# Replacement by Replacement: A Nanobody Against the RelE Toxin

The target is the addiction module toxin RelE from unclassified Xanthomonadales.

Target sequence: MRRLNLSRSAEKSLRRVPQKPQKQLAEKLLQLSIDPRPADSIKLADSDYFRVRVADYRIVYAFSTTTVEVLLVDHRDQVYRRLPR

Starting nanobody, numbered sequentially from its first residue: QVQLVESGGGSVQAGGSLRLSCVASGDNFDILGAGWFRQAPGKEREGVAALTSSGSIIYYADSVKGRFTVSLDNAKNTVYLQMNSLKPEDTALYYCAALIATILPDGGRVIKDYWGQGTQVTVSA

The two are predicted to dock like this:
């Protein structure tokens, strides 16, 4: 299992998620820590980031042999769309 | 803050069984998911088994399917690994890991992974 490093933005977003979808997101995060390239993952263009969907949410992340770096946790209806460099 | 402590390791002959326990302790937390990992000397750490707090299985390694069972007792904050039909190749240091929400005074939930120190399992031929 890789260590799970949440960005400040991702941590804040995840805290605001209602408890039921938060559990679904946590399940996905644990899955990513074991296998960071599940079949439903998509590599984002011009970046080292990947995306997976969980219900109405998306997780944007990168990984190494030892970590999963969680950049964003977004609801699909959120205005916030930009990735930091 | 939250601490994971494994127990139940030891030495057993091939074909035997062991049950590992991992107790989470601390203030104001929920286990969201947990799993077992192992590392044999000279090998990379590998995932063994993992589940959600609702009891849904996330993962079993192919090498342990049908022999190992992971479970969680939410009332005791304890993750178990029942290991049956043990083989010498199961010899490793076994770690517990959990994804835990810590509940802040404002009601916010901080999610972080926690790891135990490991418990040794040795299976002799």
């Amino acid at each position: 299992m890789r260590r799970l490093n949440l960005s400040r933005s991702a941590e804040k977003s995840l805290r605001r998620v209602p408890q039921k979808p938060q559990k679904q997101l946590a399940e996905k995060l644990l899955q990513l820590s074991i296998d960071p390239r599940p079949a439903d993952s998509i590599k984002l263009a011009d970046s080292d980031y990947f995306r997976v969907r969980v219900a109405d949410y998306r997780i944007v992340y990168a990984f190494s042999t030892t970590t999963v770096e969680v950049l964003l946790v977004d609801h699909r209806d959120q205005v916030y769309r930009r990735l930091p460099r | 803050q939250v601490q994971l402590v494994e127990s139940g390791g030891g030495s057993v002959q091939a074909g035997g069984s062991l049950r590992l326990s991992c107790v989470a302790s601390g203030d104001n937390f929920d286990i969201l998911g947990a799993g077992w990992f192992r590392q044999a000397p000279g090998k990379e750490r590998e995932g063994v088994a993992a589940l959600t707090s609702s009891g849904s299985i996330i993962y079993y390694a192919d090498s342990v399917k049908g022999r190992f069972t992971v479970s969680l007792d939410n009332a005791k904050n304890t993750v178990y690994l029942q290991m049956n039909s043990l083989k010498p190749e199961d010899t490793a240091l076994y770690y517990c890991a959990a994804l835990i929400a810590t509940i802040l005074p404002d009601g916010g939930r901080v999610i972080k992974d926690y790891w135990g120190q490991g418990t040794q399992v040795t299976v002799s031929a």

All structures and binding effects described here were calculated, not measured, and only experiments could confirm them.

## Trial 1: Ile58Met

The starting design was the first baseline. Its Ile58, in CDR2, packed against the target's Glu27, Leu30 and Gln31. The replacement was Ile58Met.

This replacement was predicted to strengthen binding, and Met58 entered the baseline. The new side chain rested on the target's Leu30 and Gln31, no longer on Glu27. Methionine is long, flexible and nonpolar, which probably suits a surface that includes a leucine.

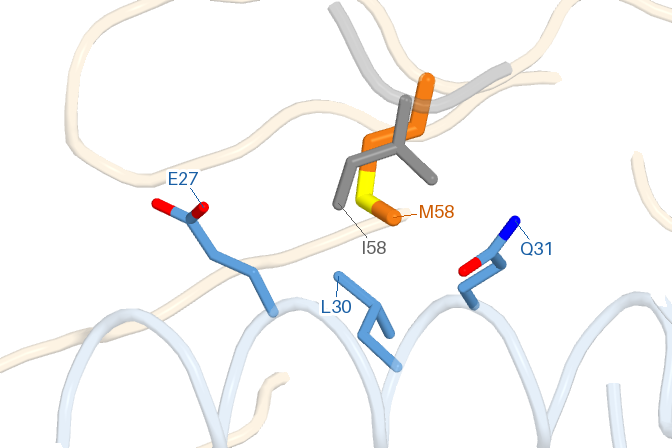
Close-up of Ile58Met in the binder, with the old side chain in gray, the new one in orange, and the target's Glu27, Leu30 and Gln31 in blue. Dashes in these pictures mark polar contacts in a single prediction; the text goes by what most predictions agree on, which may be fewer bonds.

## Trial 2: Ala101Leu

Ala101 sat in CDR3 and made no steady contact with the target. It was replaced with a larger nonpolar residue, Ala101Leu.

The calculation disfavored the change, so the baseline stayed as it was. The model gave no reliable placement for the variant, leaving no new contacts to interpret. The added bulk may have disturbed the loop, but the contacts cannot show this.

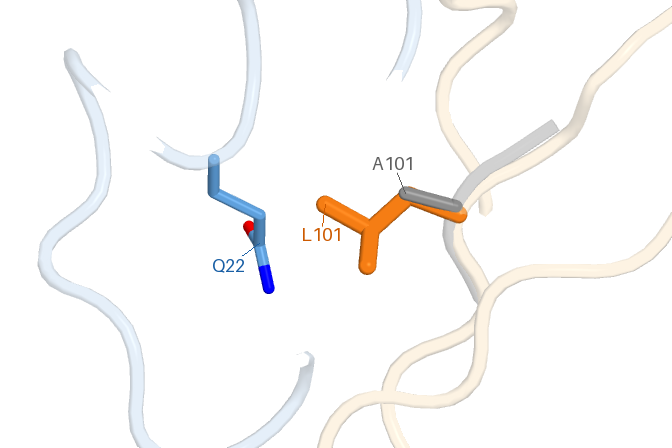
Close-up of Ala101Leu in the binder, with the target's Gln22.

## Trial 3: Ile111Val

In CDR3, the baseline's Ile111 packed on the target's Leu14 and Gln22. The replacement, Ile111Val, kept a branched nonpolar side chain but made it slightly smaller.

Binding was predicted to weaken, and Ile111 was kept. Val111 still touched Leu14 and Gln22, and the neighboring binder residue Val110 gained packing on the target's Glu11. The contacts therefore do not explain the loss; a slightly poorer fill by the smaller side chain is one possibility.

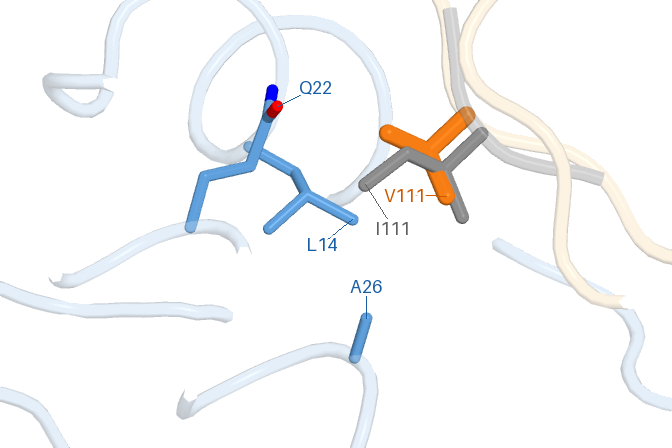
Close-up of Ile111Val in the binder, with the target's Leu14, Gln22 and Ala26.

## Trial 4: Val110Ile

Val110, next door in CDR3, packed on the target's Arg15. Val110Ile made this nonpolar side chain slightly larger.

The replacement was predicted to be tolerated, with essentially no change in binding, and the baseline was not updated. Ile110 made only slight contact with the target's Glu11 and Arg15. Valine and isoleucine are so alike in character that a neutral result is unsurprising.

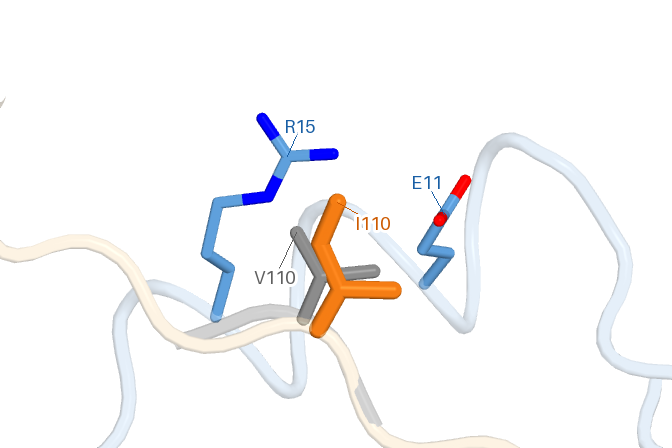
Close-up of Val110Ile in the binder, with the target's Glu11 and Arg15.

## Trial 5: Met58Ile and Ile111Thr

Two replacements were made together. Met58Ile restored the starting residue at a position that touched the target's Leu30 and Gln31. Ile111Thr put a smaller, more polar side chain where Ile111 packed on Leu14 and Gln22.

The pair was predicted to be severely damaging, and neither replacement was carried forward. No dependable pose emerged, so the new contacts are unknown. Trial 1 had already favored Met58 over Ile58, but by less than this large loss, so the polar Thr111 probably added to the harm.

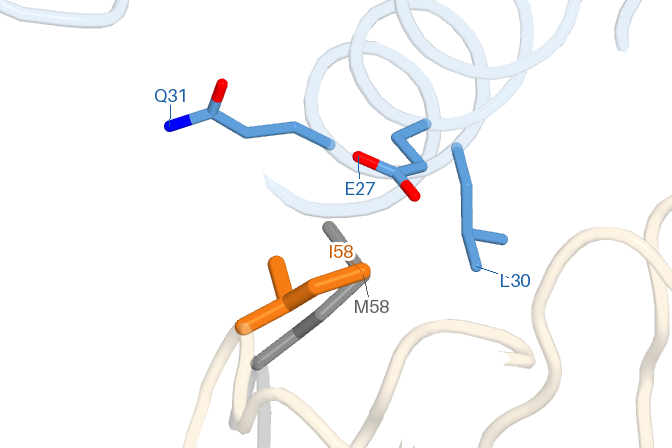
Close-up of Met58Ile in the binder, with the target's Glu27, Leu30 and Gln31.

## Trial 6: Ile111His

The baseline still had Ile111 against the target's Leu14 and Gln22. Ile111His exchanged that aliphatic side chain for a polar aromatic ring.

The calculation strongly disfavored histidine here, and Ile111 remained. The variant's placement was too uncertain to read any contacts from it. A likely reason is that a polar ring is a poor substitute for an aliphatic side chain beside Leu14.

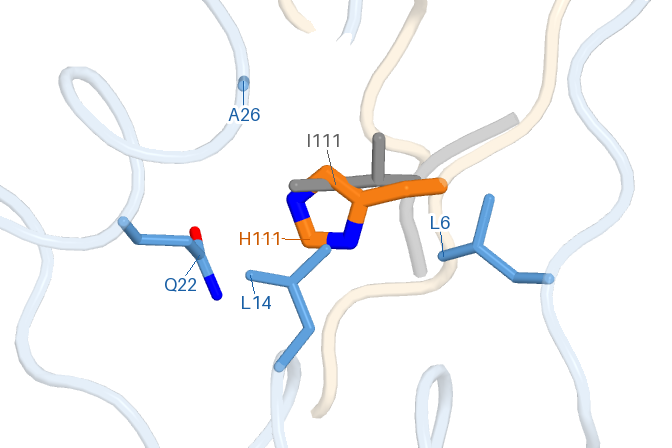
Close-up of Ile111His in the binder, with the target's Leu6, Leu14, Gln22 and Ala26.

## Trial 7: Leu99Ala

Leu99, in CDR3, packed on the target's Ala26. Leu99Ala removed most of its nonpolar side chain.

Binding was predicted to weaken greatly, and the baseline kept Leu99. The model did not place the variant with confidence. Alanine probably offers too little nonpolar surface to replace the packing that leucine supplied.

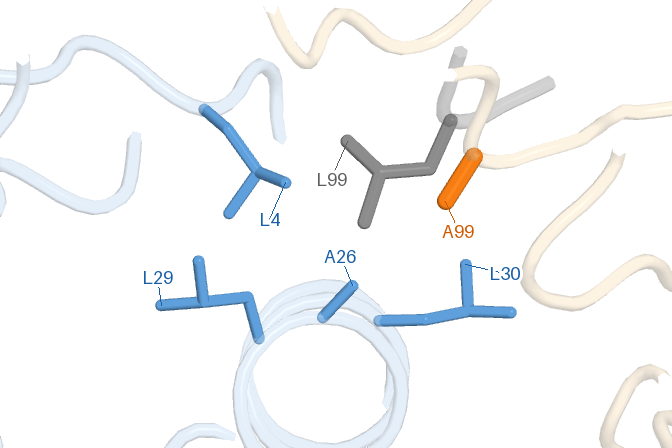
Close-up of Leu99Ala in the binder, with the target's Leu4, Ala26, Leu29 and Leu30.

## Trial 8: Ala34Thr

Ala34, in CDR1, made only marginal contact with the target's Leu30. Ala34Thr introduced a somewhat larger side chain with a hydroxyl group.

The replacement was predicted to be damaging, though not severely, and Ala34 stayed. Thr34 had the same marginal contact with Leu30, so the contacts do not account for the result.

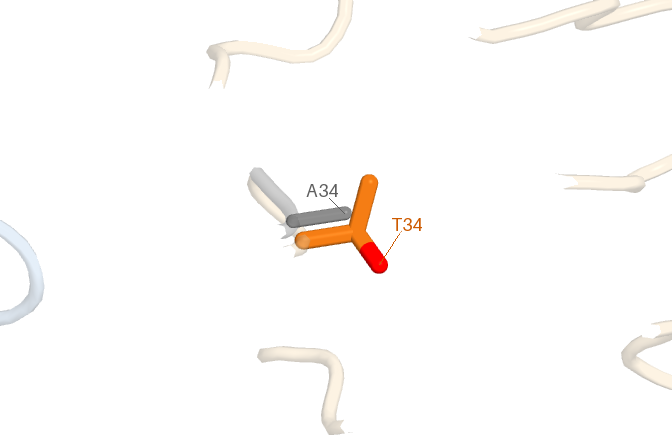
Close-up of Ala34Thr in the binder, where no target residue is close enough to be drawn.

## Trial 9: Arg109Asn

Arg109, in CDR3, packed on the target's Gln19 and Gln22 and also formed a hydrogen bond with Gln22. Arg109Asn kept a polar side chain but made it much shorter and removed the charge.

The calculation strongly disfavored asparagine, and the baseline was unchanged. No trustworthy pose was available to show what Asn109 touched. The shorter side chain probably could not cover the same polar patch.

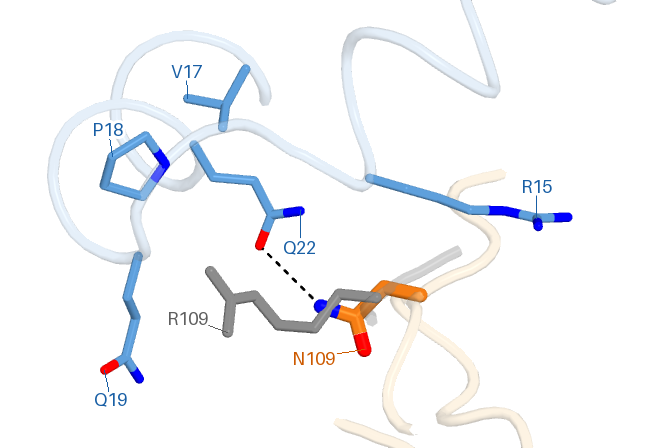
Close-up of Arg109Asn in the binder, with the target's Arg15, Val17, Pro18, Gln19 and Gln22.

## Trial 10: Thr52Lys

In CDR2, Thr52 packed on the target's Glu27. Thr52Lys brought a positive charge to a position beside that negative residue.

The change was predicted to be tolerated, leaving binding about the same, and Thr52 was retained. Lys52 still packed on Glu27, but no salt bridge appeared, which may be why the opposite charge brought no benefit. Elsewhere, the binder's Leu99 gained packing on the target's Leu30.

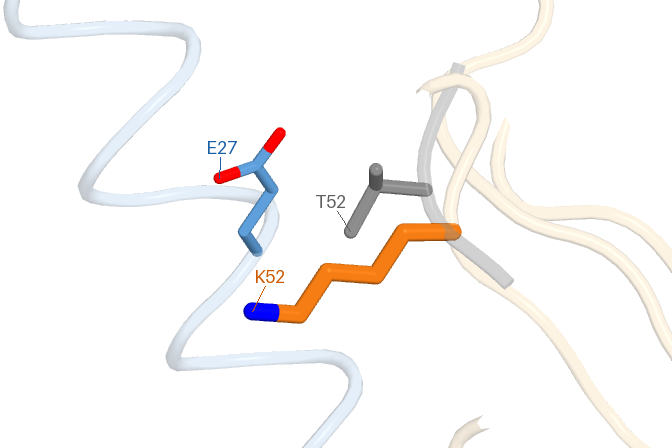
Close-up of Thr52Lys in the binder, with the target's Glu27.

## Trial 11: Arg109Ser

Arg109 was still packed on the target's Gln19 and Gln22 and hydrogen-bonded to Gln22. This time the replacement was Arg109Ser, a very small polar side chain.

A large loss of binding was predicted, and Arg109 was kept. Once more the variant lacked a pose firm enough to interpret. Serine, like asparagine, is polar but short, which suggests that polarity without length is not enough here.

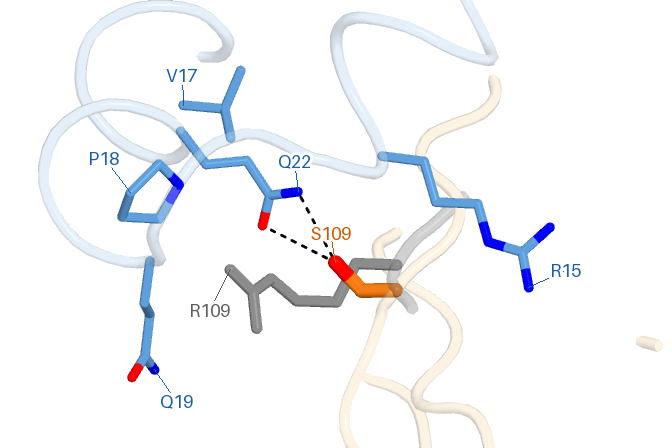
Close-up of Arg109Ser in the binder, with the target's Arg15, Val17, Pro18, Gln19 and Gln22.

## Trial 12: Leu104Gln and Arg109Glu

Two CDR3 residues were replaced together. Leu104, which grazed the target's Arg15, became polar in Leu104Gln. Arg109, with its packing on Gln19 and Gln22 and its hydrogen bond to Gln22, had its charge reversed in Arg109Glu.

The pair was predicted to be highly damaging, and the baseline did not change. The model again offered no secure placement. Losing Arg109 had been costly in both single replacements, so it probably mattered here too, but the contribution of Leu104Gln cannot be separated.

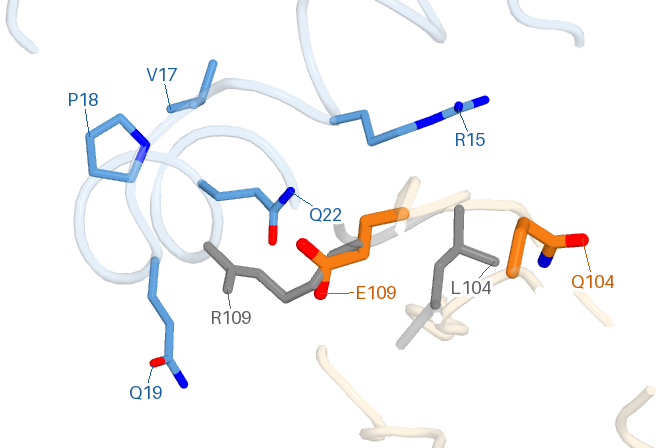
Close-up of Arg109Glu and Leu104Gln in the binder, laid onto the earlier design's pose, with the target's Arg15, Val17, Pro18, Gln19 and Gln22.

## Trial 13: Asp113Leu

Asp113, near the end of CDR3, formed a salt bridge with the target's Arg3, hydrogen-bonded to the backbone of Leu4, and packed on both residues. Asp113Leu replaced the charged side chain with a nonpolar one.

Binding was predicted to weaken, and Asp113 stayed in the baseline. Leu113 packed on the target's Leu4, but the salt bridge and hydrogen bond were gone, and the binder's Arg45 now lay near Arg3, a like charge. Losing the polar contacts probably outweighed the remaining nonpolar one.

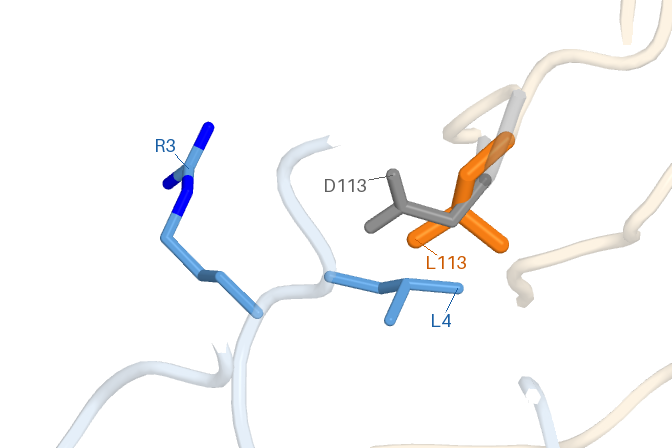
Close-up of Asp113Leu in the binder, with the target's Arg3 and Leu4.

## Trial 14: Ser56Arg and Asp113Tyr

Ser56, in CDR2, had no steady contact with the target, and Ser56Arg gave it a long, positive side chain. In the same variant, Asp113Tyr replaced the residue that bridged to the target's Arg3 and hydrogen-bonded to the backbone of Leu4.

Together the replacements were predicted to be advantageous, and both joined the baseline. Arg56 formed a salt bridge with the target's Glu27. Tyr113 packed on Leu4, while the bridge to Arg3 was lost and the binder's Arg45 again sat near that like charge. The new salt bridge may have offset the lost one, but the gain belongs to the pair.

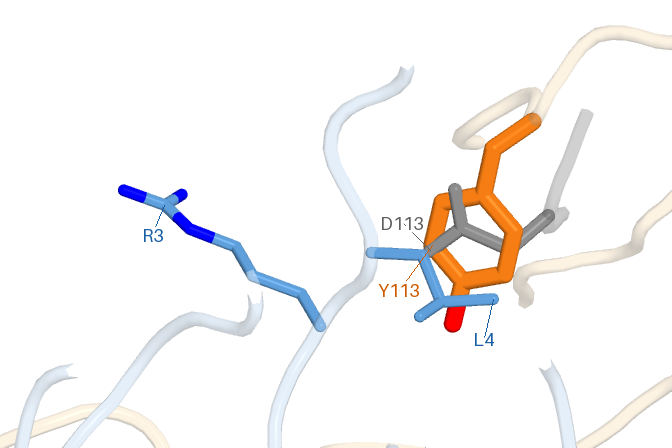
Close-up of Asp113Tyr in the binder, with the target's Arg3 and Leu4.

## Trial 15: Gly33His

Gly33, in CDR1, has no side chain and made only slight contact with the target's Leu30. Gly33His placed an aromatic, polar ring there.

The calculation strongly favored this replacement, and His33 joined the baseline. It hydrogen-bonded to the backbone of the target's Ala26 and packed on Leu29 and Leu30. The binder's Ala50 also gained packing on Leu30, while its Asp106 lost a salt bridge with Arg15. Histidine's mix of aromatic surface and polarity probably suited this site, at a price elsewhere that seems to have been affordable.

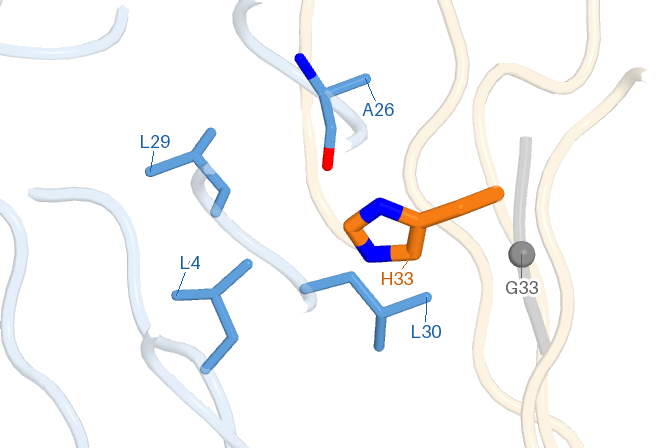
Close-up of Gly33His in the binder, with the target's Leu4, Ala26, Leu29 and Leu30.

## Trial 16: Ile111Val

Ile111Val was tried again, now on a baseline carrying Arg56, Tyr113 and His33. As before, Ile111 packed on the target's Leu14 and Gln22.

This time the replacement was predicted to be tolerated, with binding about the same, and Ile111 was retained. Val111 kept both contacts, and the backbone of the binder's Arg109 gained a hydrogen bond to Gln22. That bond may have compensated for the smaller side chain; in any case, the cost of valine depended on its surroundings.

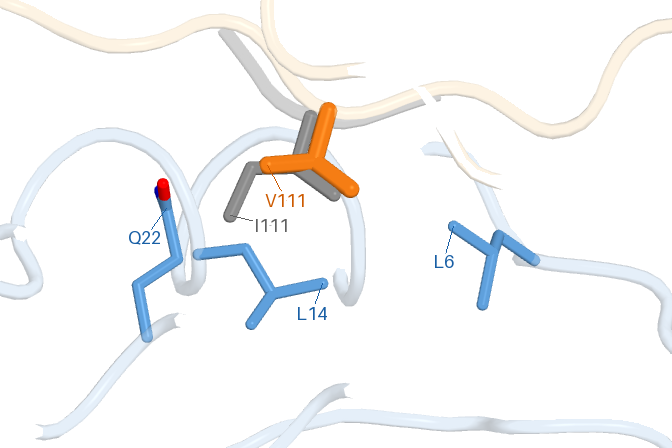
Close-up of Ile111Val in the binder, with the target's Leu6, Leu14 and Gln22.

## Trial 17: Leu99Pro and Gly108Leu

Leu99 still packed on the target's Ala26, and Leu99Pro put a rigid residue in its place. Gly108, which had no steady contact with the target, was changed at the same time by Gly108Leu.

The combination was predicted to weaken binding greatly, and neither replacement was kept. Its pose was too unsure to yield contacts. Proline and glycine both influence backbone shape, so the loop may have been disturbed, but the two effects cannot be told apart.

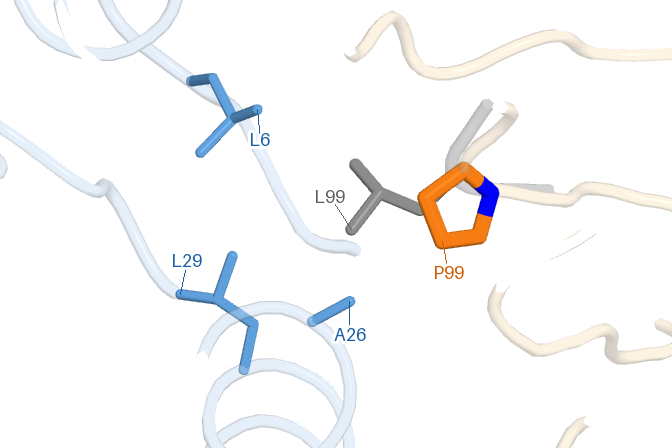
Close-up of Leu99Pro in the binder, with the target's Leu6, Ala26 and Leu29.

## Trial 18: Leu99Ile

Leu99Ile was a subtler replacement at the position that packed on the target's Ala26: the side chain had the same size and nonpolar character but branched differently.

It was nevertheless predicted to be severely damaging, and Leu99 remained. Ile99 packed on the target's Leu29 instead of Ala26. Since size and polarity barely changed, side-chain shape is the likeliest reason.

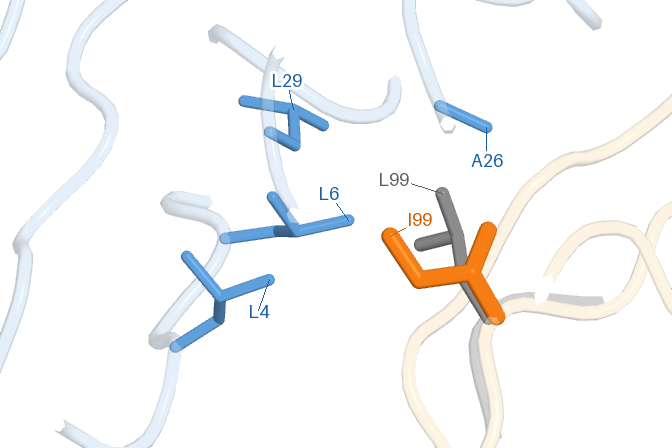
Close-up of Leu99Ile in the binder, with the target's Leu4, Leu6, Ala26 and Leu29.

## The final design

The best design overall was the baseline set in Trial 15. It carried Gly33His, Ser56Arg, Ile58Met and Asp113Tyr, and its binding was predicted to be much stronger than that of the starting nanobody.

Final nanobody sequence: QVQLVESGGGSVQAGGSLRLSCVASGDNFDILHAGWFRQAPGKEREGVAALTSSGRIMYYADSVKGRFTVSLDNAKNTVYLQMNSLKPEDTALYYCAALIATILPDGGRVIKYYWGQGTQVTVSA

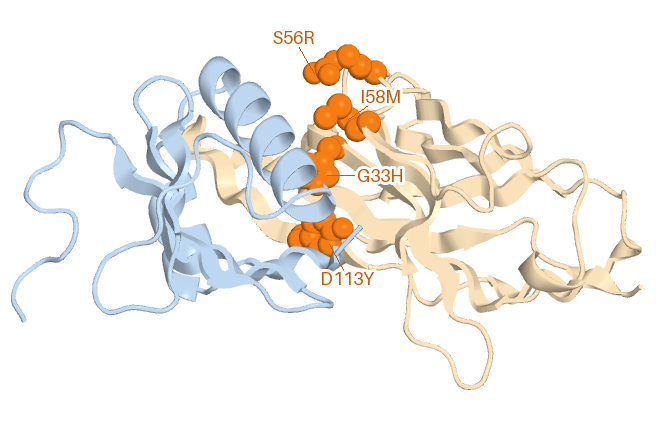
The whole final complex, with the target in pale blue, the binder in pale orange, and the side chains that differ from the start as orange spheres.

## What this target wants from a binder

The predictions favor a binder that covers the target's nonpolar helical surface snugly and meets the polar residues around it with long or charged side chains.

At position 33, they favor histidine, which can pack on the target's Leu29 and Leu30 while hydrogen-bonding to the backbone of Ala26. At position 58, they favor methionine over isoleucine against Leu30 and Gln31. Position 99 appears to need leucine itself: alanine and even isoleucine were costly alone, and proline failed in a pair.

Position 111 calls for an aliphatic side chain beside Leu14 and Gln22. Isoleucine is the safer choice, valine's cost varied with the rest of the design, and histidine is best avoided. Threonine also looks poor, though it was tested only in a pair.

At position 109, the predictions favor keeping arginine against Gln19 and Gln22. Short polar substitutes were strongly disfavored, and glutamate did badly alongside a second change.

Charge deserves care at the edges. Arginine at position 56 can pair with Glu27, and aspartate at position 113 can pair with Arg3. Leucine at 113 was disfavored, while tyrosine was accepted only together with Arg56, so its own value remains open. Lysine at position 52, also near Glu27, brought no gain: opposite charge alone promises little unless a salt bridge forms.

Finally, the predictions advise caution with residues that touch the target little or not at all. Ala34Thr and Ala101Leu were both disfavored, for reasons the contacts do not reveal.